# Changing a nanobody against a putative pterin-4-alpha-carbinolamine dehydratase

The target is a putative pterin-4-alpha-carbinolamine dehydratase from Polyangiaceae.

Target sequence: MSKREQLSGDAIASFVGTHPGWERAGDALERVYPFPDYSAAVGFVMRVALAAERRDHHPDLLLSWGKVKVSWSTHDAGGITGLDTEMAALCDRLSAG

Starting nanobody, numbered sequentially rather than by an antibody scheme: QVQLQESGGGLVQPGGSLRLSCAASGFTISSYIVGWVRQAPGEGREWVSAILWDSGITYYADSVKGRFTIARDNVKNTLYLLMDSLKSDDTAVYYCARLDISLTGGGGTKSYWGQGTQVTVSS

Predicted structure:
Amino acid sequence: MSKREQLSGDAIASFVGTHPGWERAGDALERVYPFPDYSAAVGFVMRVALAAERRDHHPDLLLSWGKVKVSWSTHDAGGITGLDTEMAALCDRLSAG
Amino acid sequence: QVQLQESGGGLVQPGGSLRLSCAASGFTISSYIVGWVRQAPGEGREWVSAILWDSGITYYADSVKGRFTIARDNVKNTLYLLMDSLKSDDTAVYYCARLDISLTGGGGTKSYWGQGTQVTVSS
Repeated sequence: MSKREQLSGDAIASFVGTHPGWERAGDALERVYPFPDYSAAVGFVMRVALAAERRDHHPDLLLSWGKVKVSWSTHDAGGITGLDTEMAALCDRLSAG
Repeated sequence: QVQLQESGGGLVQPGGSLRLSCAASGFTISSYIVGWVRQAPGEGREWVSAILWDSGITYYADSVKGRFTIARDNVKNTLYLLMDSLKSDDTAVYYCARLDISLTGGGGTKSYWGQGTQVTVSS
């Protein structure tokens, strides 16, 4: 089975416990990233969009002044998968750019 | 249908200048995030610059700040990238791109791309 199968609750809890800022919200992983201004927030959104395109797996993004909420879920699997945790970790790295 | 067509690439010496153009059809460019993405040989794609809807806000990658200028002509529905002080590291295929994002949640992202135009900075 691939990274697109639902993770156990224990696996999700482990991810959340080792990745500060991420939390489980129902069938999704969510994090809010702060930025100094709107332009920096958009830059992050654009970097996430490129990563999503490469993996053909797309987050829900809510862009506002100085922050971006990112939500990862796998609708086909009905919840959170290994791909979602991988993309969440990638977002942490992309937010530093 | 959405179409983006780039032109203006070419071979230029270091320190030189180029102006890229992107003719857009099937949508009004001022209603979307539109910009330029480049891909150097053997590397991933990188947003270079973008204009954000009809907001007046622009984005530039750190590597091009102060050297590149993005501009938009809403009458011609055309996006431009004015590239000055070009360096060998700027050598890449440059794509015009449109990015759709959900501002209210519940949607994903979607990108539209042109075919690209080659920029080569070489002595």

All structures and shifts in binding described here are predictions, not measurements.

1. What does Ala50Leu, in the binder's CDR2, do to the starting design? Result: The predicted effect is negative, so the start remains the running best. Ala50 rests against target Met46, whereas the leucine design cannot be placed reliably on the target. There may be too little room for a larger side chain.

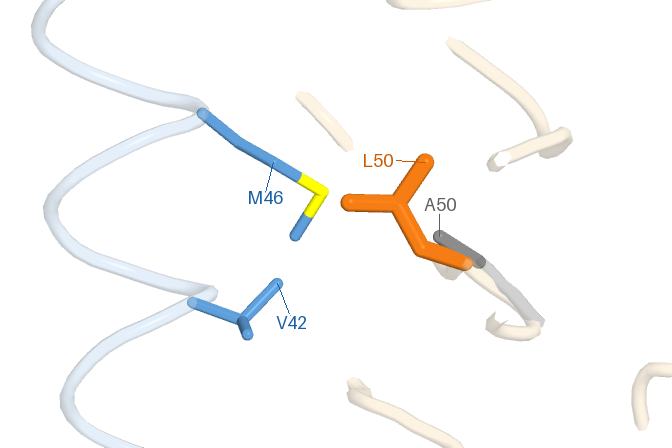
Ala50Leu laid onto the earlier pose near target Val42 and Met46, with the old side chain gray, the new one orange and target residues blue. Here and below, any dashes link polar atoms that lie close in one sampled model; the text goes by what most predictions agree on, which may be fewer bonds.

2. How does Tyr59Ser, also in CDR2, fare? Result: It outperforms the start in silico and becomes the running best. Tyrosine lies against target Gly43 and Met46, while serine contacts target Ser39 and Val42 and hydrogen-bonds to the Ser39 backbone. The binder's framework contacts shift too, with Val37 replacing Trp47 against target Leu50. The smaller residue may let this face settle more comfortably onto the target helix.

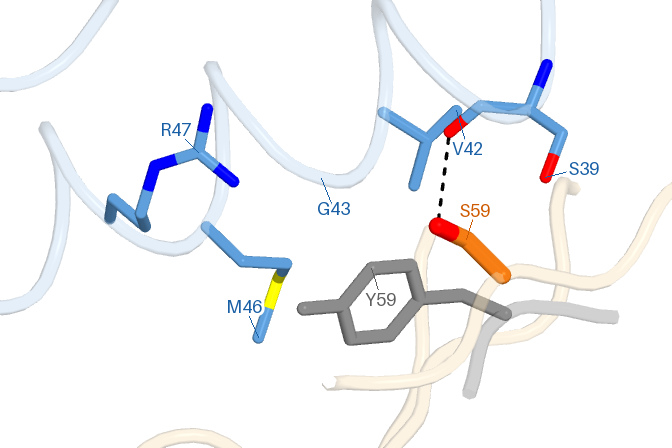
Tyr59Ser with target Ser39, Val42, Gly43 and Met46.

3. What follows from Thr109Leu in CDR3? Result: The predicted effect is about neutral, and Thr109 stays. Leucine gives up threonine's side-chain hydrogen bond to the backbone of target Pro59 but preserves the bond between their backbones. It also adds target Ala49 and Pro59 to the existing Leu61 packing, which may offset the polar loss.

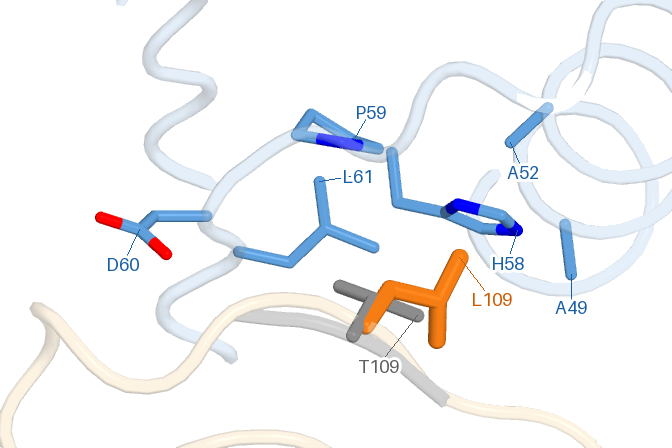
Thr109Leu with target Ala49, Pro59 and Leu61.

4. What happens with Gly108Tyr, next door in CDR3? Result: The predicted effect is positive, and Tyr108 joins Ser59 in the running best. Glycine offers a backbone hydrogen bond to target Asp60. Tyrosine instead lies against target His58, Pro59 and His75, whose rings plausibly suit a broad aromatic side chain.

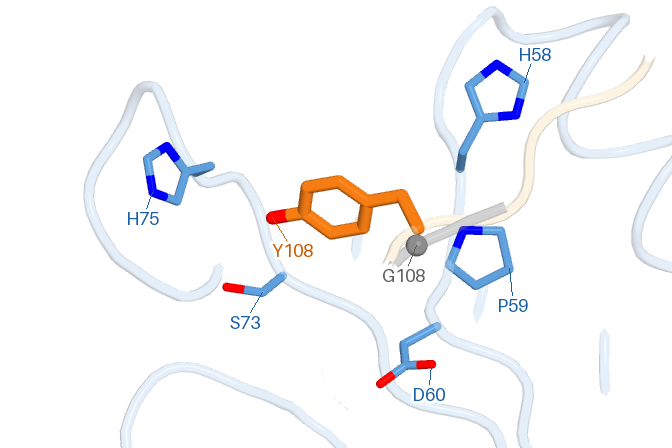
Gly108Tyr with target His58, Pro59, Asp60 and His75.

5. How does CDR3 take Ile101Tyr? Result: The design underperforms the running best in silico by a wide margin. Isoleucine contacts Leu61 and Leu63 on a target strand, while tyrosine keeps only Leu61. Other contacts go too, including binder Tyr108 with target His75, suggesting that the long ring fits this hydrophobic patch poorly and disturbs the loop.

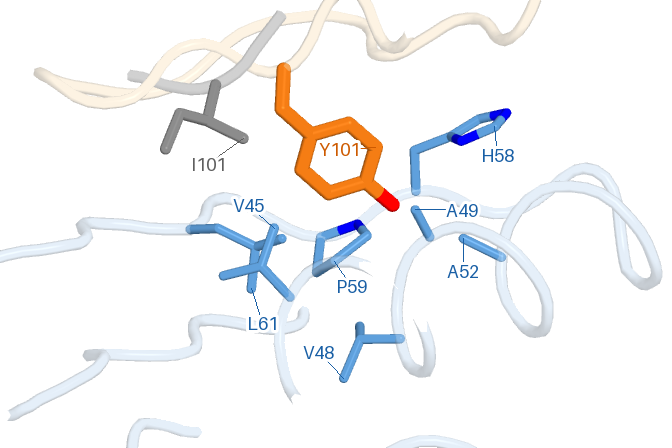
Ile101Tyr with target Val45, Ala49 and Leu61.

6. What does removing a hydroxyl through Tyr108Phe do? Result: The predicted effect is negative, and tyrosine stays. Phenylalanine only grazes target His58 and Pro59 and loses His75, although neighboring binder residues gain backbone hydrogen bonds. In this version of the loop, the hydroxyl may help seat the ring.

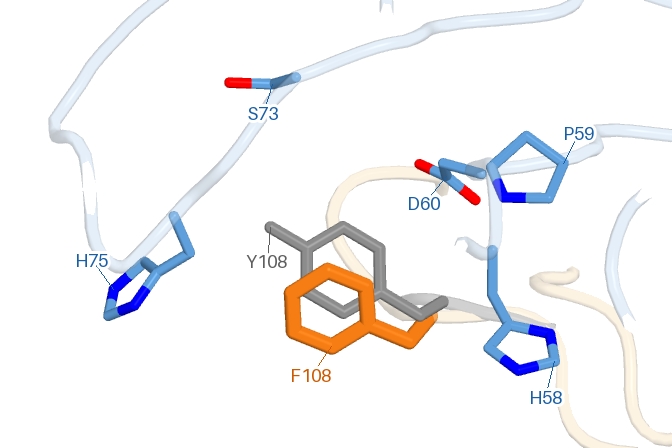
Tyr108Phe with target His58, Pro59 and His75.

7. What comes of combining Leu52Met in CDR2 with Gly107Lys and Tyr108Ile in CDR3? Result: The combination underperforms in silico and is dropped. Methionine meets target Tyr38 and Val42 just as leucine does. Lysine turns glycine's faint contacts into hydrogen bonds with target His58 and Asp60, while isoleucine reaches target Leu61 and bonds to the Pro59 backbone but loses His75. Removing the ring may outweigh the gains, though no change is isolated.

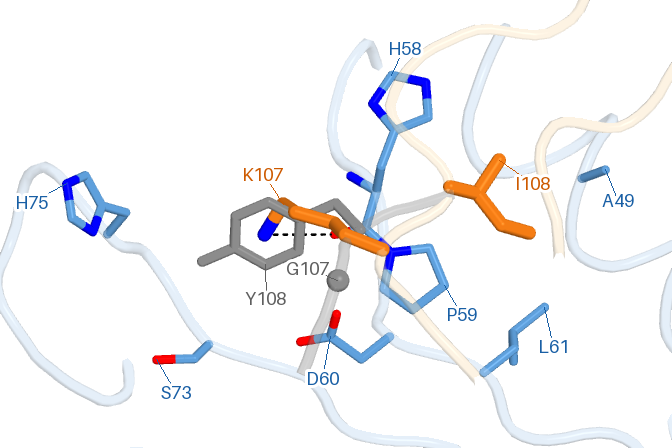
Tyr108Ile and Gly107Lys with target His58, Pro59, Asp60, Leu61 and His75.

8. How does Asp54Ser in CDR2 fare alongside the reversions Ser59Tyr and Tyr108Gly? Result: Their joint predicted effect is negative, so none is kept. Binder position 54 has no lasting target contact with either side chain. The reversions remove serine's hydrogen bonds to target Ser39 and the ring's packing against target His58, Pro59 and His75, which probably explains the decline.

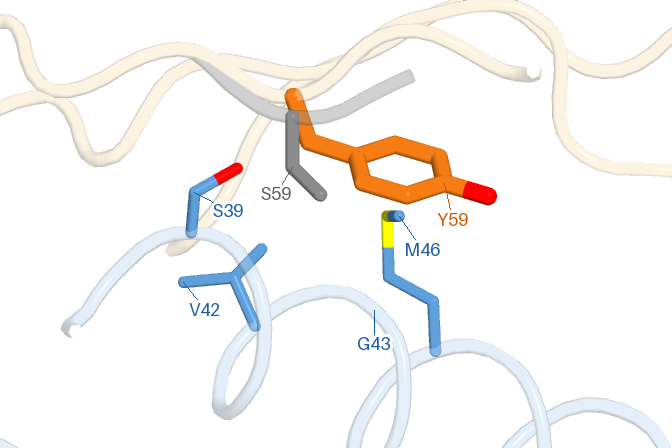
Ser59Tyr with target Ser39, Val42, Gly43 and Met46.

9. What do Ser102His, Leu103Val and Thr109Ile do together in CDR3? Result: They underperform the running best in silico. Histidine loses serine's backbone pairing with target Leu61, and valine, like leucine, merely brushes target Leu62. Isoleucine adds contact with target Ala49 but lacks threonine's hydrogen bonds to target His58 and Pro59. The missing bonds are a likely cost, but the blame cannot be divided.

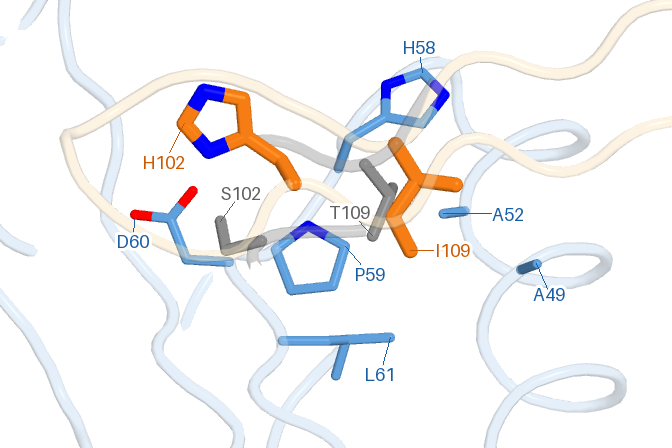
Thr109Ile and Ser102His with target Ala49, His58, Pro59 and Leu61.

10. What is the effect of Thr109Asn? Result: It is predicted to be negative, and threonine stays. Threonine hydrogen-bonds to target His58, pairs its backbone with Pro59 and sits against Pro59 and Leu61. Asparagine makes only a backbone hydrogen bond to target His58, so polarity alone seems insufficient here.

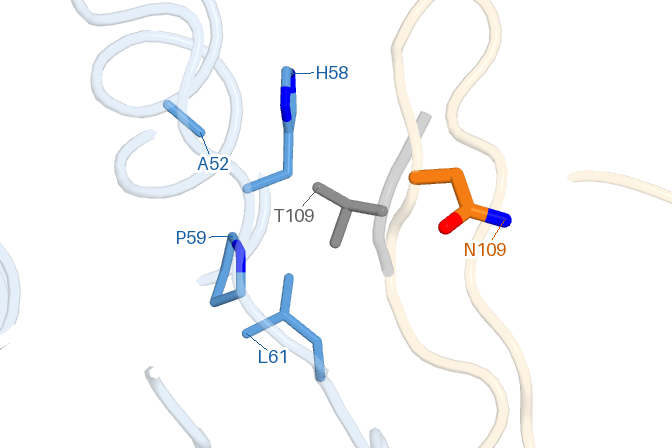
Thr109Asn with target His58, Pro59 and Leu61.

11. How does Ser102Asn compare with the running best? Result: It underperforms in silico. Serine's backbone hydrogen bond with target Leu61 gives way to glancing contacts along target Asp60, Leu61 and Leu62, and binder Thr109 loses its bond to target His58. A larger side chain may keep the loop from lying along the strand.

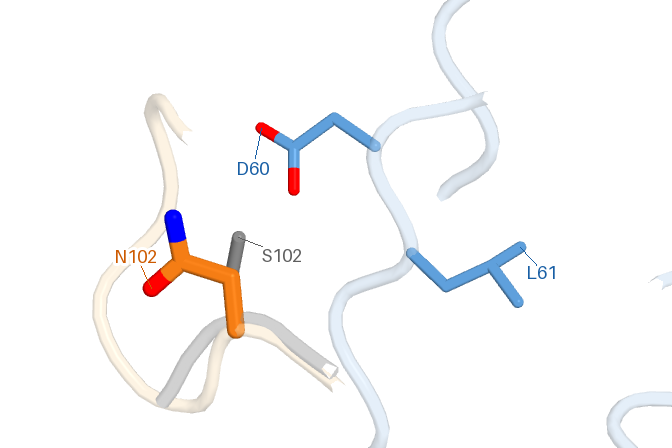
Ser102Asn with target Asp60 and Leu61.

12. What happens when Gly105Ala adds a methyl group to CDR3? Result: The predicted effect is negative, and glycine stays. Glycine skims target Asp60 and Leu62, and alanine only Leu62. Further along, binder Gly106 loses its hydrogen bond to target Asp60, and binder Thr109 those to target His58 and Pro59. The loop may need a backbone shape that glycine adopts more easily.

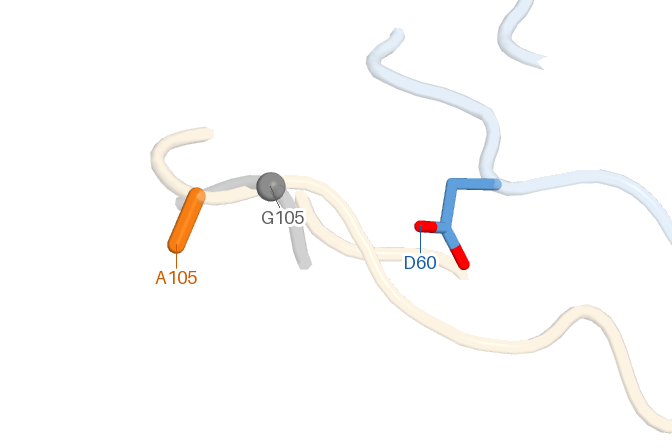
Gly105Ala with target Asp60.

13. What does Thr109His do? Result: This design underperforms in silico and is set aside. Histidine makes only light contact with target His58 and Asp60, giving up threonine's hydrogen bonds and its packing against target Pro59 and Leu61. Of the replacements so far, only leucine preserves the Pro59 backbone pairing and only leucine holds level, which suggests that this bond matters.

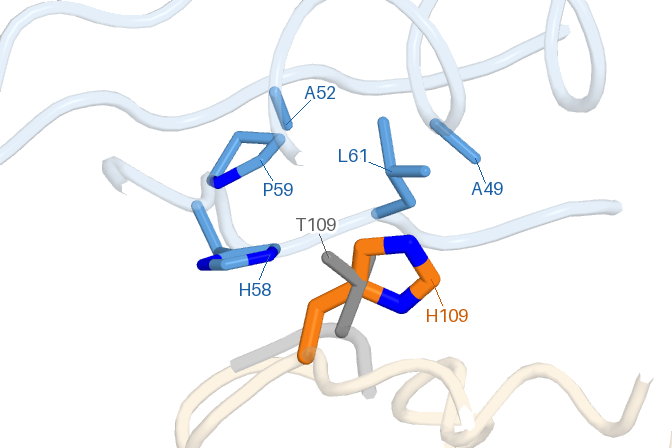
Thr109His with target His58, Pro59 and Leu61.

14. How do the CDR3 changes Ile101Tyr, Leu103Ile and Ser111Lys fare together? Result: The predicted effect is strongly negative, and none is kept. In the running best, Ile101 contacts target Leu61 and Leu63, Leu103 brushes target Leu62, and Ser111 hydrogen-bonds to target Glu53. The new design yields no dependable placement, so its contacts cannot be read. Ile101Tyr is the main suspect, given its effect alone in design 5.

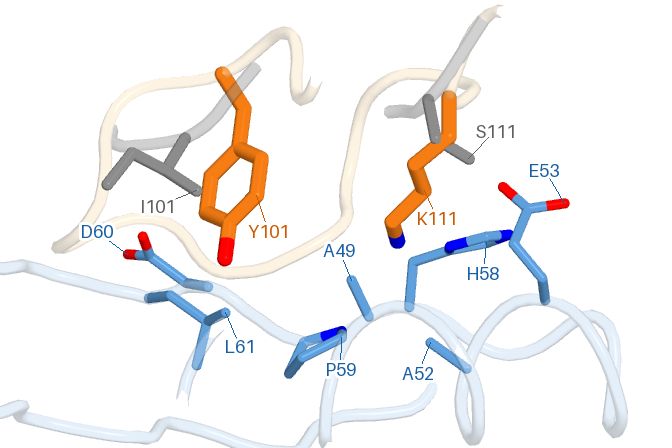
Ile101Tyr and Ser111Lys laid onto the earlier pose, with target Ala49, Glu53 and Leu61.

15. What follows from Ser111Phe? Result: It outperforms the running best in silico and is carried forward. Phenylalanine trades serine's hydrogen bond to target Glu53 for packing across Met46, Ala49, Leu50 and Glu53 on the target helix. Covering this largely hydrophobic surface probably repays the lost bond. Meanwhile, binder Tyr108 leaves target His58 and His75 and pairs its backbone with target Pro59.

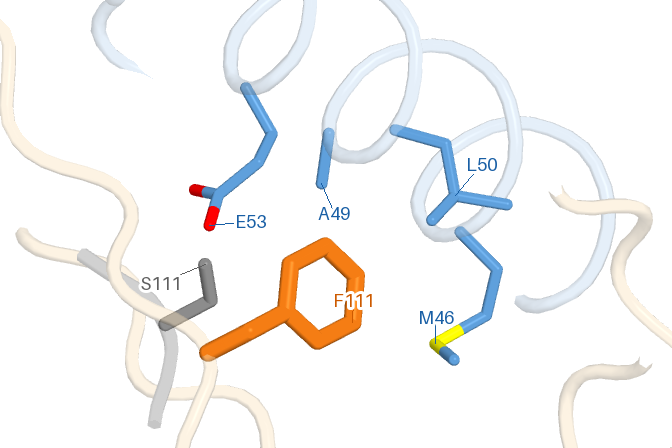
Ser111Phe with target Met46, Ala49, Leu50 and Glu53.

16. How does Ile101Trp fare? Result: The predicted effect is negative, and isoleucine stays. Tryptophan presses against target Val45, Leu61 and Leu63, which isoleucine now touches only lightly. However, binder Ala50 loses target Met46, and target Pro59 loses its bond to binder Tyr108 and its packing with binder Thr109. The bulky ring appears to gain local contact at the expense of the wider fit.

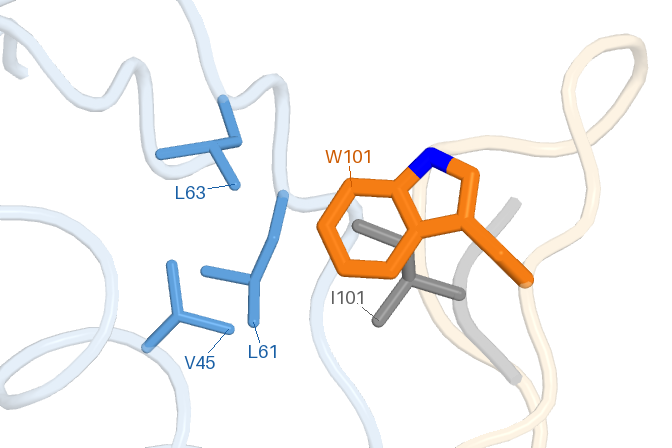
Ile101Trp with target Val45, Leu61 and Leu63.

17. What do Ser102Thr, Leu103Asn and Tyr108Phe do together? Result: The design outperforms the running best in silico and replaces it. Where serine now barely meets the strand, threonine hydrogen-bonds to target Asp60 and pairs its backbone with target Leu61. Asparagine retains leucine's contact with target Leu62, and phenylalanine retains tyrosine's backbone bond to target Pro59. Threonine is a plausible contributor, though no change is isolated. The tyrosine hydroxyl may matter less than in design 6 because the ring has already left target His75.

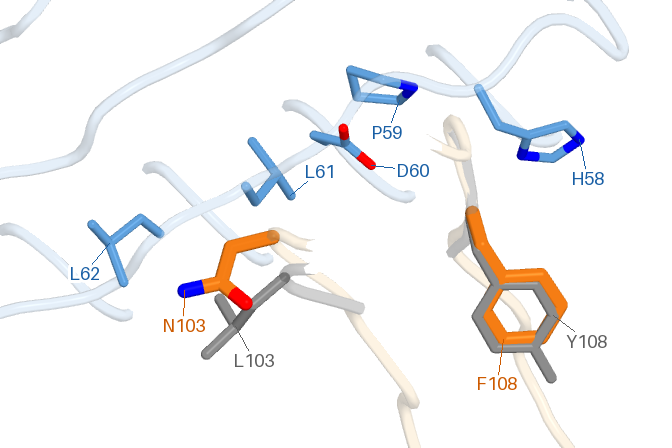
Tyr108Phe and Leu103Asn with target Pro59, Asp60, Leu61 and Leu62.

Design 17 is the best overall and far outperforms the start in silico. It carries Tyr59Ser, Ser102Thr, Leu103Asn, Gly108Phe and Ser111Phe.

Final sequence: QVQLQESGGGLVQPGGSLRLSCAASGFTISSYIVGWVRQAPGEGREWVSAILWDSGITSYADSVKGRFTIARDNVKNTLYLLMDSLKSDDTAVYYCARLDITNTGGGFTKFYWGQGTQVTVSS

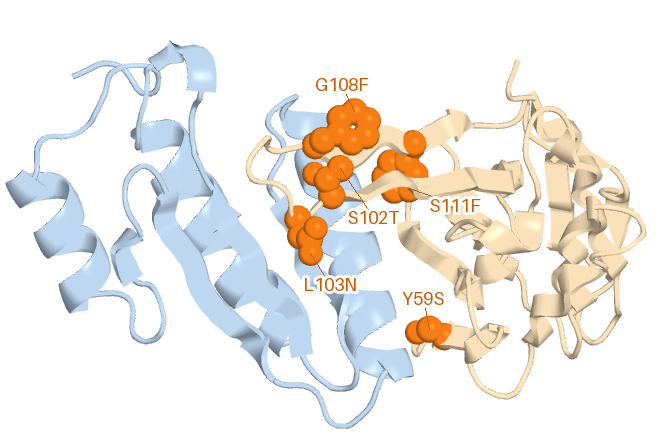
The final complex, with the target pale blue, the binder pale orange and side chains that differ from the start as orange spheres.

Along the target helix, the predictions favor hydrophobic cover matched to the available space. Binder Phe111, supported by Val37, Trp47, Leu99 and Trp113, covers the region around target Met46, Ala49 and Leu50, while binder Leu52 and Ile57 meet target Tyr38. Small residues are preferred at binder positions 50 and 59: alanine against target Met46, and serine bonding to target Ser39.

Along target His58 to Leu63, the predictions favor a CDR3 that keeps its backbone hydrogen bonds. In the binder, that means aliphatic Ile101, a small hydroxyl-bearing residue at 102, glycine at 105, an aromatic ring at 108 and threonine at 109, where leucine is tolerated. They disfavor leucine at 50, tyrosine at 59, large rings at 101, asparagine at 102, alanine at 105, and asparagine or histidine at 109.